Researcher: The target is quinolinate synthase from Pseudomonadota, possibly just one domain of it. The site spans a helical face, strands and neighbouring loops.

Target sequence: MKTLKQQHEEYLARVKAKGAKTLTFVTPCCGKTVEDMAAHAGETWDTLATCPHCETIYWKVATDSEIVATIPDKAA

Starting antibody Fv: VH: EVQLVQSGAEVKKPGESLKISCKGSGYPFRIAVESWVRQMPGKGLEWMGFILPKRRRANYAPSFQGQVTISADKSISTAYLQWSSLKASDTAMYYCARHAVDLHGFHLDSWGQGTLVTVSS VL: DIQMTQSPSSLSASVGDRVTITCRASQSIGFNVAWYQQKPGKAPKLLIYADFDLESGVPSRFSGSGSGTDFTLTISSLQPEDFATYYCQQGKSGRLTFGQGTKVEIK

The predicted pose of the binder on its target:
Amino acid sequence: MKTLKQQHEEYLARVKAKGAKTLTFVTPCCGKTVEDMAAHAGETWDTLATCPHCETIYWKVATDSEIVATIPDKAA
Amino acid sequence: EVQLVQSGAEVKKPGESLKISCKGSGYPFRIAVESWVRQMPGKGLEWMGFILPKRRRANYAPSFQGQVTISADKSISTAYLQWSSLKASDTAMYYCARHAVDLHGFHLDSWGQGTLVTVSS
Amino acid sequence: DIQMTQSPSSLSASVGDRVTITCRASQSIGFNVAWYQQKPGKAPKLLIYADFDLESGVPSRFSGSGSGTDFTLTISSLQPEDFATYYCQQGKSGRLTFGQGTKVEIK
Repeated sequence: MKTLKQQHEEYLARVKAKGAKTLTFVTPCCGKTVEDMAAHAGETWDTLATCPHCETIYWKVATDSEIVATIPDKAA
Repeated sequence: EVQLVQSGAEVKKPGESLKISCKGSGYPFRIAVESWVRQMPGKGLEWMGFILPKRRRANYAPSFQGQVTISADKSISTAYLQWSSLKASDTAMYYCARHAVDLHGFHLDSWGQGTLVTVSS
Repeated sequence: DIQMTQSPSSLSASVGDRVTITCRASQSIGFNVAWYQQKPGKAPKLLIYADFDLESGVPSRFSGSGSGTDFTLTISSLQPEDFATYYCQQGKSGRLTFGQGTKVEIK
């Protein structure tokens, strides 16, 4: 069974082989730098995603110039 | 191994309340994401919403906002789907499913067996 | 919300046929599509995630491709156990949307 980090590394290799632009961001949970695919120009890609280092779930928003991840708020 | 076990089939009348359950095991339920999916007889899959048990936060699809309540009790690893007043049109199969631990998307890798809810006079 | 339009809504095929099902998103969603198989009376089963990654235990005759708005699921050589309904799904903004389904039937 592959770790999330291994799965992420394989994903990056595939998208880079297809010529995708990548960006880096700092995770909001554990402060690690993560590389990921940039969105296409004029598009915004957002989803729930899991940190490959600590498995915390965050919102990830990508544009063609930056990726920002934030912790879903709020506790009740 | 991941398991999602749902409460049994229900036969109800219009206007009655109902709360169905989904118990998760084999994974850390507290920090996971659980979704509910409706399938009306002979129809496709409709996502209803999810619950983040750690945050006690539910997010709903627009057509289900205000129509149902999604909740969880993390002390017993259980998610719930609840109606205050059932309608005949609520007759459907209801699945719970776990959001995958994944970097790239929001997809459902483990599903409960389903709970059939029948609402008829 | 993002709409997912599957085509065809149904198809008839023979064992051994190559089957292609398409799904179109109303806006670009990148590498965010999953594919599910559902047999009558059973819960859906995840086949493909992140557009083309196979879920564990899924036969290699299933493959996914596409990006942006256009995505495909391919079964390279249809087997008797593959007659089922297939759904695509996207999860942008934490809101899942399923395609309407494609029923694959015996010819």

Modeller: The structures and binding outcomes here are all predictions, with no measurements behind them. Numbering is sequential along each chain. Binder residues carry VH or VL, and unprefixed residues are the target's.

Researcher: What is VL S28P/Y49D/G94P likely to do to binding?

Modeller: Likely diminish it. Originally, VL S28 hydrogen-bonds to E43, VL G94 grazes W59, and framework residue VL Y49 has no stable contact. The mutant cannot be placed reliably, so contacts offer no explanation. The starting design remains the current lead.

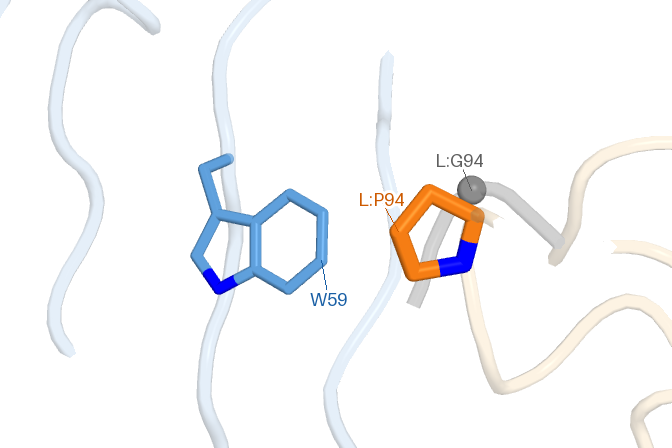
VL G94P beside target W59, with old side chains gray, new ones orange and target residues blue. The close-ups each come from a single predicted structure, whose polar contacts are dashed; only those that persist from model to model count as bonds in the text.

Researcher: Is VH R56S with VL F31L/F52D a gain or a loss?

Modeller: A predicted wash, so it is set aside. VL L31 loses the ring's packing against Y11 and V15, while VL D52 trades packing on R14 for a salt bridge to K18. These may cancel. VH position 56 stays disengaged.

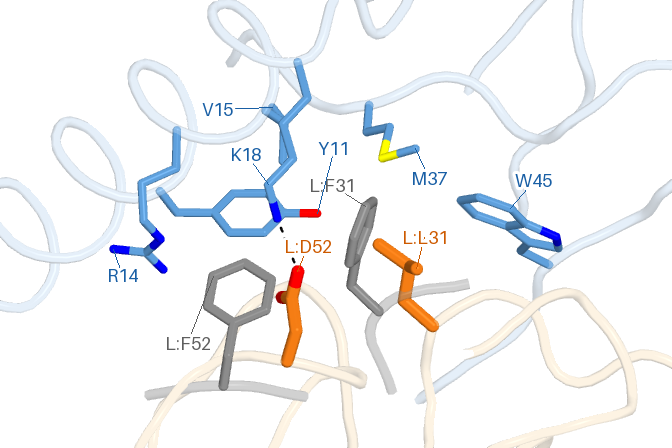
VL F31L/F52D with target Y11, R14, V15 and K18.

Researcher: Does VL N32L/G91P improve complementarity?

Modeller: No, modelled binding is about unchanged, and the current lead stays. VL P91 loses glycine's backbone hydrogen bond to T47, and VL L32 loses a faint touch there, apparently at little net cost.

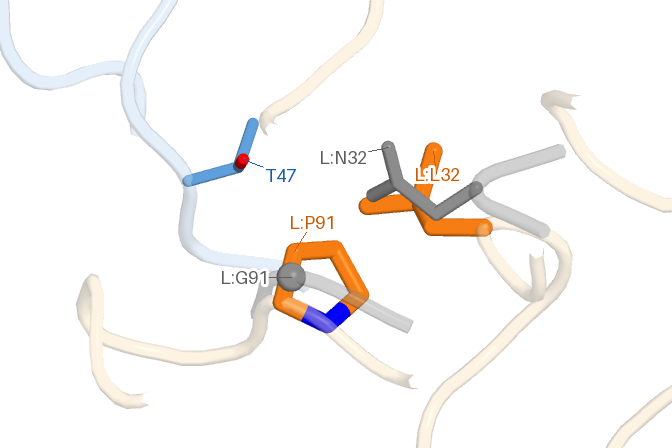
VL N32L/G91P beside target T47.

Researcher: Does VH L103M with VL S93D enhance affinity over the current lead?

Modeller: No, predicted affinity is comparable, so neither is kept. VH M103 retains H8 and P52 and reaches V34 and D36. However, VL D93 replaces hydrogen bonds to D46 with a like charge nearby, and VL F31 leaves Y11, perhaps offsetting the added packing.

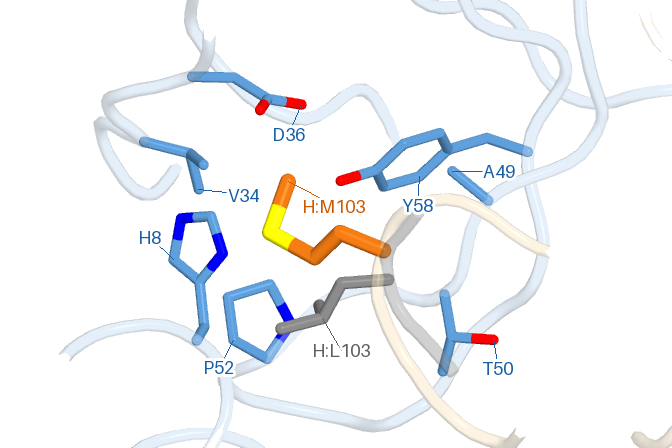
VH L103M among target H8, V34, D36 and P52.

Researcher: What happens to affinity with VH H104N and VL S93T?

Modeller: Computed affinity rises, making this the current lead. VH N104 rests against Y11 as histidine does. VL T93 exchanges the D46 bonds for a backbone hydrogen bond to T47, while VL S28 gains bonds to H40 and E43. Neither mutation can be credited alone.

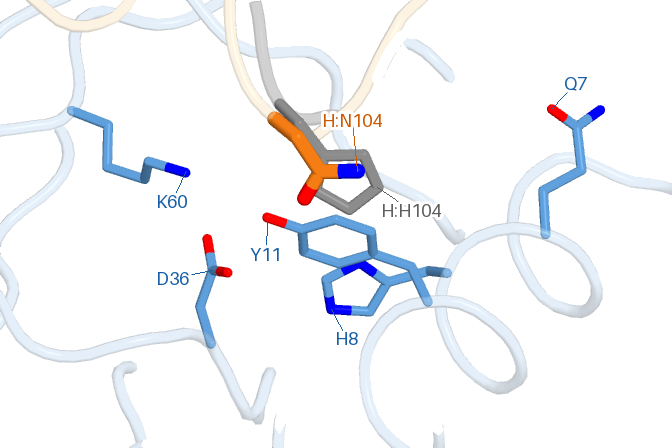
VH H104N near target Y11 and K60.

Researcher: Would you keep or drop VH R57F/L103F with VL K92Q?

Modeller: Keep it as the current lead; predicted binding improves. At VH 103, leucine contacts H8, T50, P52 and K60, whereas phenylalanine lies along L4, Q7, H8 and Y11. A broad ring plausibly suits that helical face. VH F57 firms up a glancing contact with P72, VL Q92 keeps W45, and VH N104 gains a hydrogen bond to Y11.

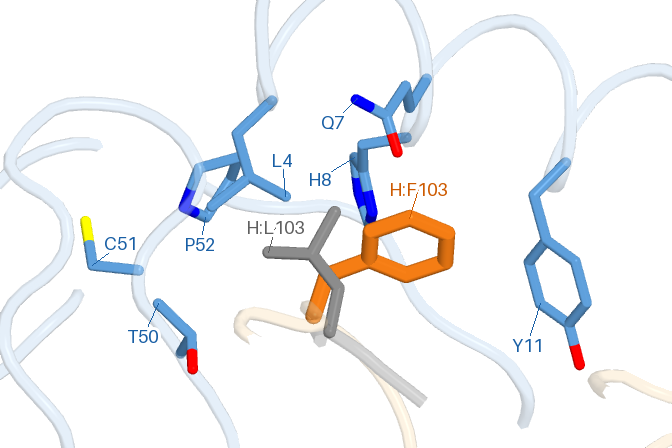
VH L103F with target L4, Q7, H8 and Y11.

Researcher: What is VH R55F/F103E with VL G30D likely to do?

Modeller: Likely diminish binding. VH E103 holds only H8 of those four helix residues, VH F55 loses a backbone bond with K74, and VH D102 loses its own with T50. VL D30 adds a K18 salt bridge and an H40 hydrogen bond, apparently too little compensation.

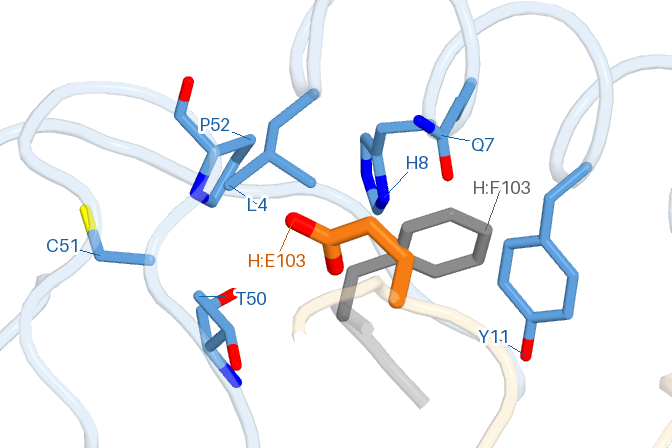
VH F103E with target L4, Q7, H8 and Y11.

Researcher: Is VH N104D with VL S28L/F31D a gain or a loss?

Modeller: A predicted loss. VH D104 swaps hydrogen bonds to Y11 and K60 for an R14 salt bridge. VL D31 pairs with K18 but abandons Y11, V15 and M37, and VL L28 loses serine's hydrogen bonds. Charge pairing seems a poor substitute here.

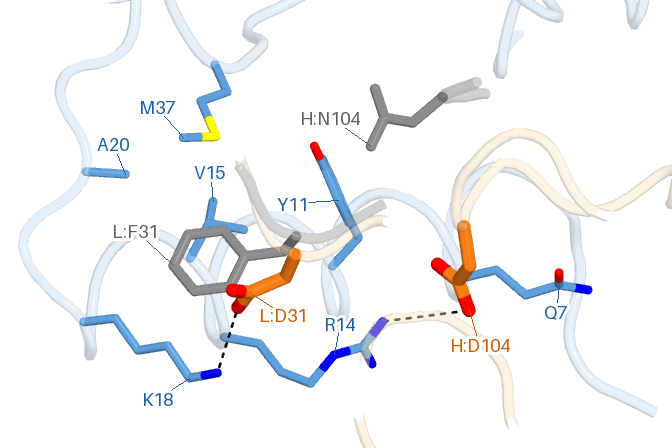
VL F31D and VH N104D near target Y11, R14, V15 and K18.

Researcher: Does VH I31F with VL F31Y/T93A improve complementarity?

Modeller: No, modelled binding worsens. VL Y31 packs like phenylalanine but lacks its backbone bond to Y11, and VL S28 loses one to W45. VH 31 and VL 93 are marginal contacts before and after, so the explanation is only partial.

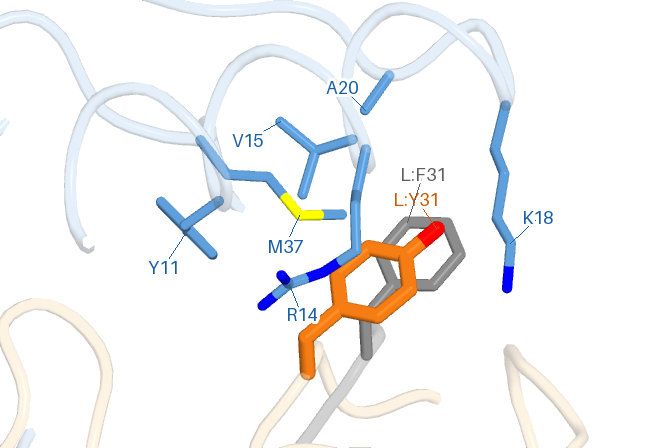
VL F31Y with target Y11, V15, K18 and M37.

Researcher: Does VH L52Y with VL G30V/F31L enhance affinity?

Modeller: Yes, predicted affinity is enhanced, and this becomes the current lead. VH Y52 keeps leucine's I57 packing, hydrogen-bonds to that residue's backbone and reaches P72. VL V30 settles against M37, while VL L31 releases M37 and covers Y11, R14, V15 and K18. VH G105 gains a backbone bond with L48, though VL S28 loosens from H40. VL F31L also features in an earlier neutral trial, so its companions or context probably matter.

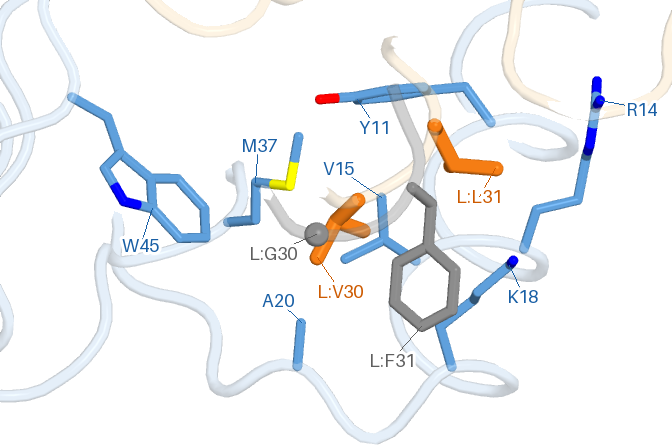
VL G30V/F31L with target Y11, R14, V15, K18 and M37.

Researcher: What happens to affinity with VH D102T/G105S and VL D53E?

Modeller: Computed affinity falls. VH T102 and VH S105 lose the backbone pairing with T50 and L48 respectively, while VL E53 preserves the R14 salt bridge. This suggests that CDR-H3 shifts against the target strand.

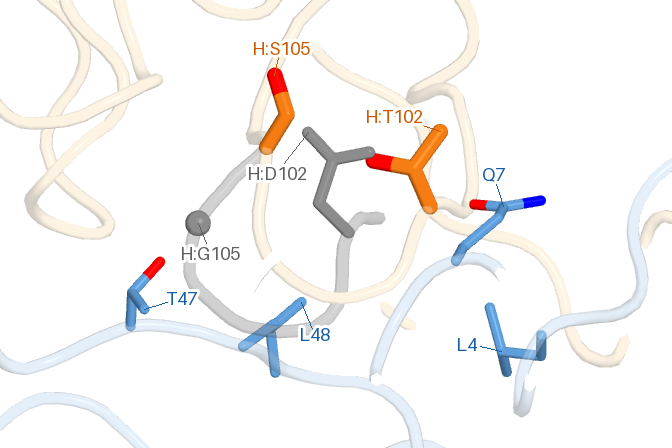
VH D102T/G105S near target L4, Q7, T47 and L48.

Researcher: Would you keep or drop VH F57M/N104S with VL T93K?

Modeller: Drop it; predicted binding suffers badly. VH S104 merely brushes Y11, where asparagine holds M37 and K60. Neighbouring VH D102 and VH F103 lose backbone bonds too, suggesting a wider loop disturbance. VH M57 trades D73 for W59 and VL K93 meets W45, so blame cannot be assigned singly.

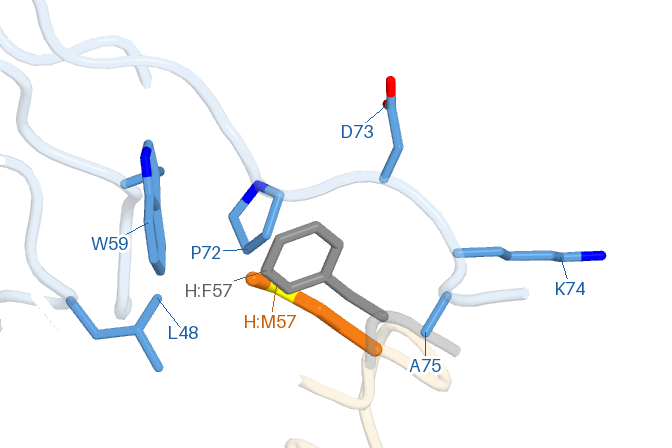
VH F57M beside target W59, P72 and D73.

Researcher: What is VH R56M with VL S28A/Q92K likely to do?

Modeller: Likely diminish binding. VL K92 adds an E43 salt bridge, VH M56 packs more closely on K74, and VL A28 still skims H40. VL G91 loses its T47 bond, but that loss is tolerated earlier, so the contacts leave this unexplained.

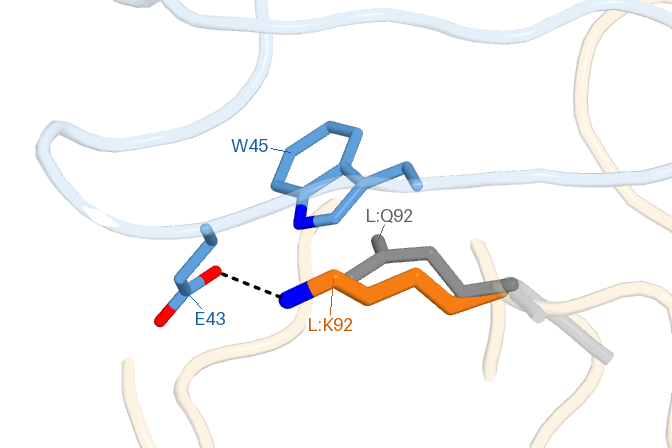
VL Q92K beside target E43 and W45.

Researcher: Is VH V101T/G105D a gain or a loss?

Modeller: A predicted loss. VH T101, though similar in size to valine, is polar and gives up the nonpolar patch of L48, A49 and I57. VH D105 loses the L48 backbone bond, as serine does, hinting that this position needs glycine's smallness or flexibility.

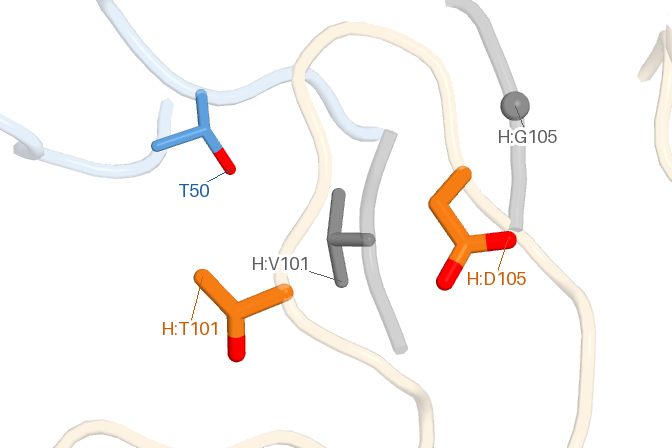
VH V101T/G105D near target T50, with the old binder overlaid on the new pose.

Researcher: Does VH R56S/D102T improve complementarity?

Modeller: No, modelled binding worsens. VH 56 grazes K74 either way, but VH T102 again loses the T50 backbone bond, and the bonds from VH G105 to L48 and VH Y52 to I57 disappear. Threonine is the likelier cause, perhaps because its branching alters the loop's shape.

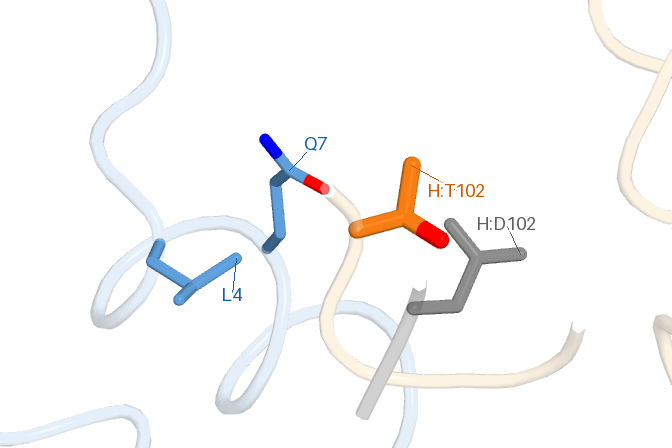
VH D102T near target L4 and Q7.

Researcher: Which design is best overall?

Modeller: The one carrying VH L52Y/R57F/L103F/H104N and VL G30V/F31L/K92Q/S93T. It is predicted to bind far better than the start, with a confidently modelled interface.

Final sequence: VH: EVQLVQSGAEVKKPGESLKISCKGSGYPFRIAVESWVRQMPGKGLEWMGFIYPKRRFANYAPSFQGQVTISADKSISTAYLQWSSLKASDTAMYYCARHAVDFNGFHLDSWGQGTLVTVSS VL: DIQMTQSPSSLSASVGDRVTITCRASQSIVLNVAWYQQKPGKAPKLLIYADFDLESGVPSRFSGSGSGTDFTLTISSLQPEDFATYYCQQGQTGRLTFGQGTKVEIK

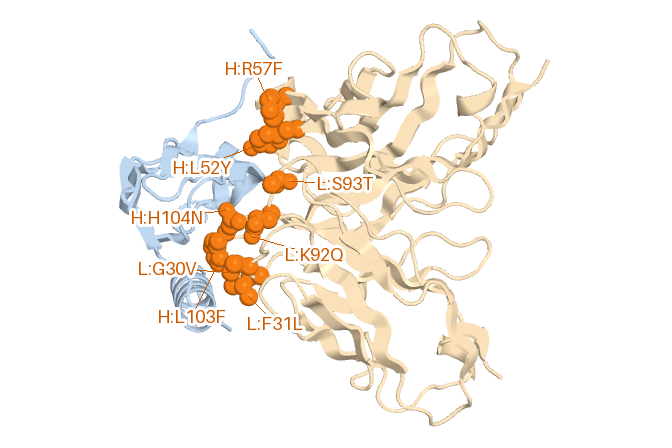
The final complex, with the target pale blue, the binder pale orange and side chains differing from the start as orange spheres.

Researcher: What does this target want from a binder?

Modeller: The predictions favor a CDR-H3 whose backbone pairs with L48 and T50, with nonpolar valine at VH 101, aspartate at VH 102 and glycine at VH 105. Within that loop, they favor an aromatic VH 103 against the helix and asparagine at VH 104 bonding to K60.

Around it, they favor aromatics at VH 52 and VH 57 by I57 and P72, and nonpolar side chains at VL 30 and VL 31 over M37 and the helix. VH V33, VH F50 and VH F106 cover L48, while VH R55, VL D51 and VL D53 pair with D73, K18 and R14 respectively.

Because the mutations come in groups, these preferences are inferences. They argue against trading packing for acidic side chains at VH 103 or VL 31, counting on extra salt bridges, or disturbing the CDR-H3 backbone pairing.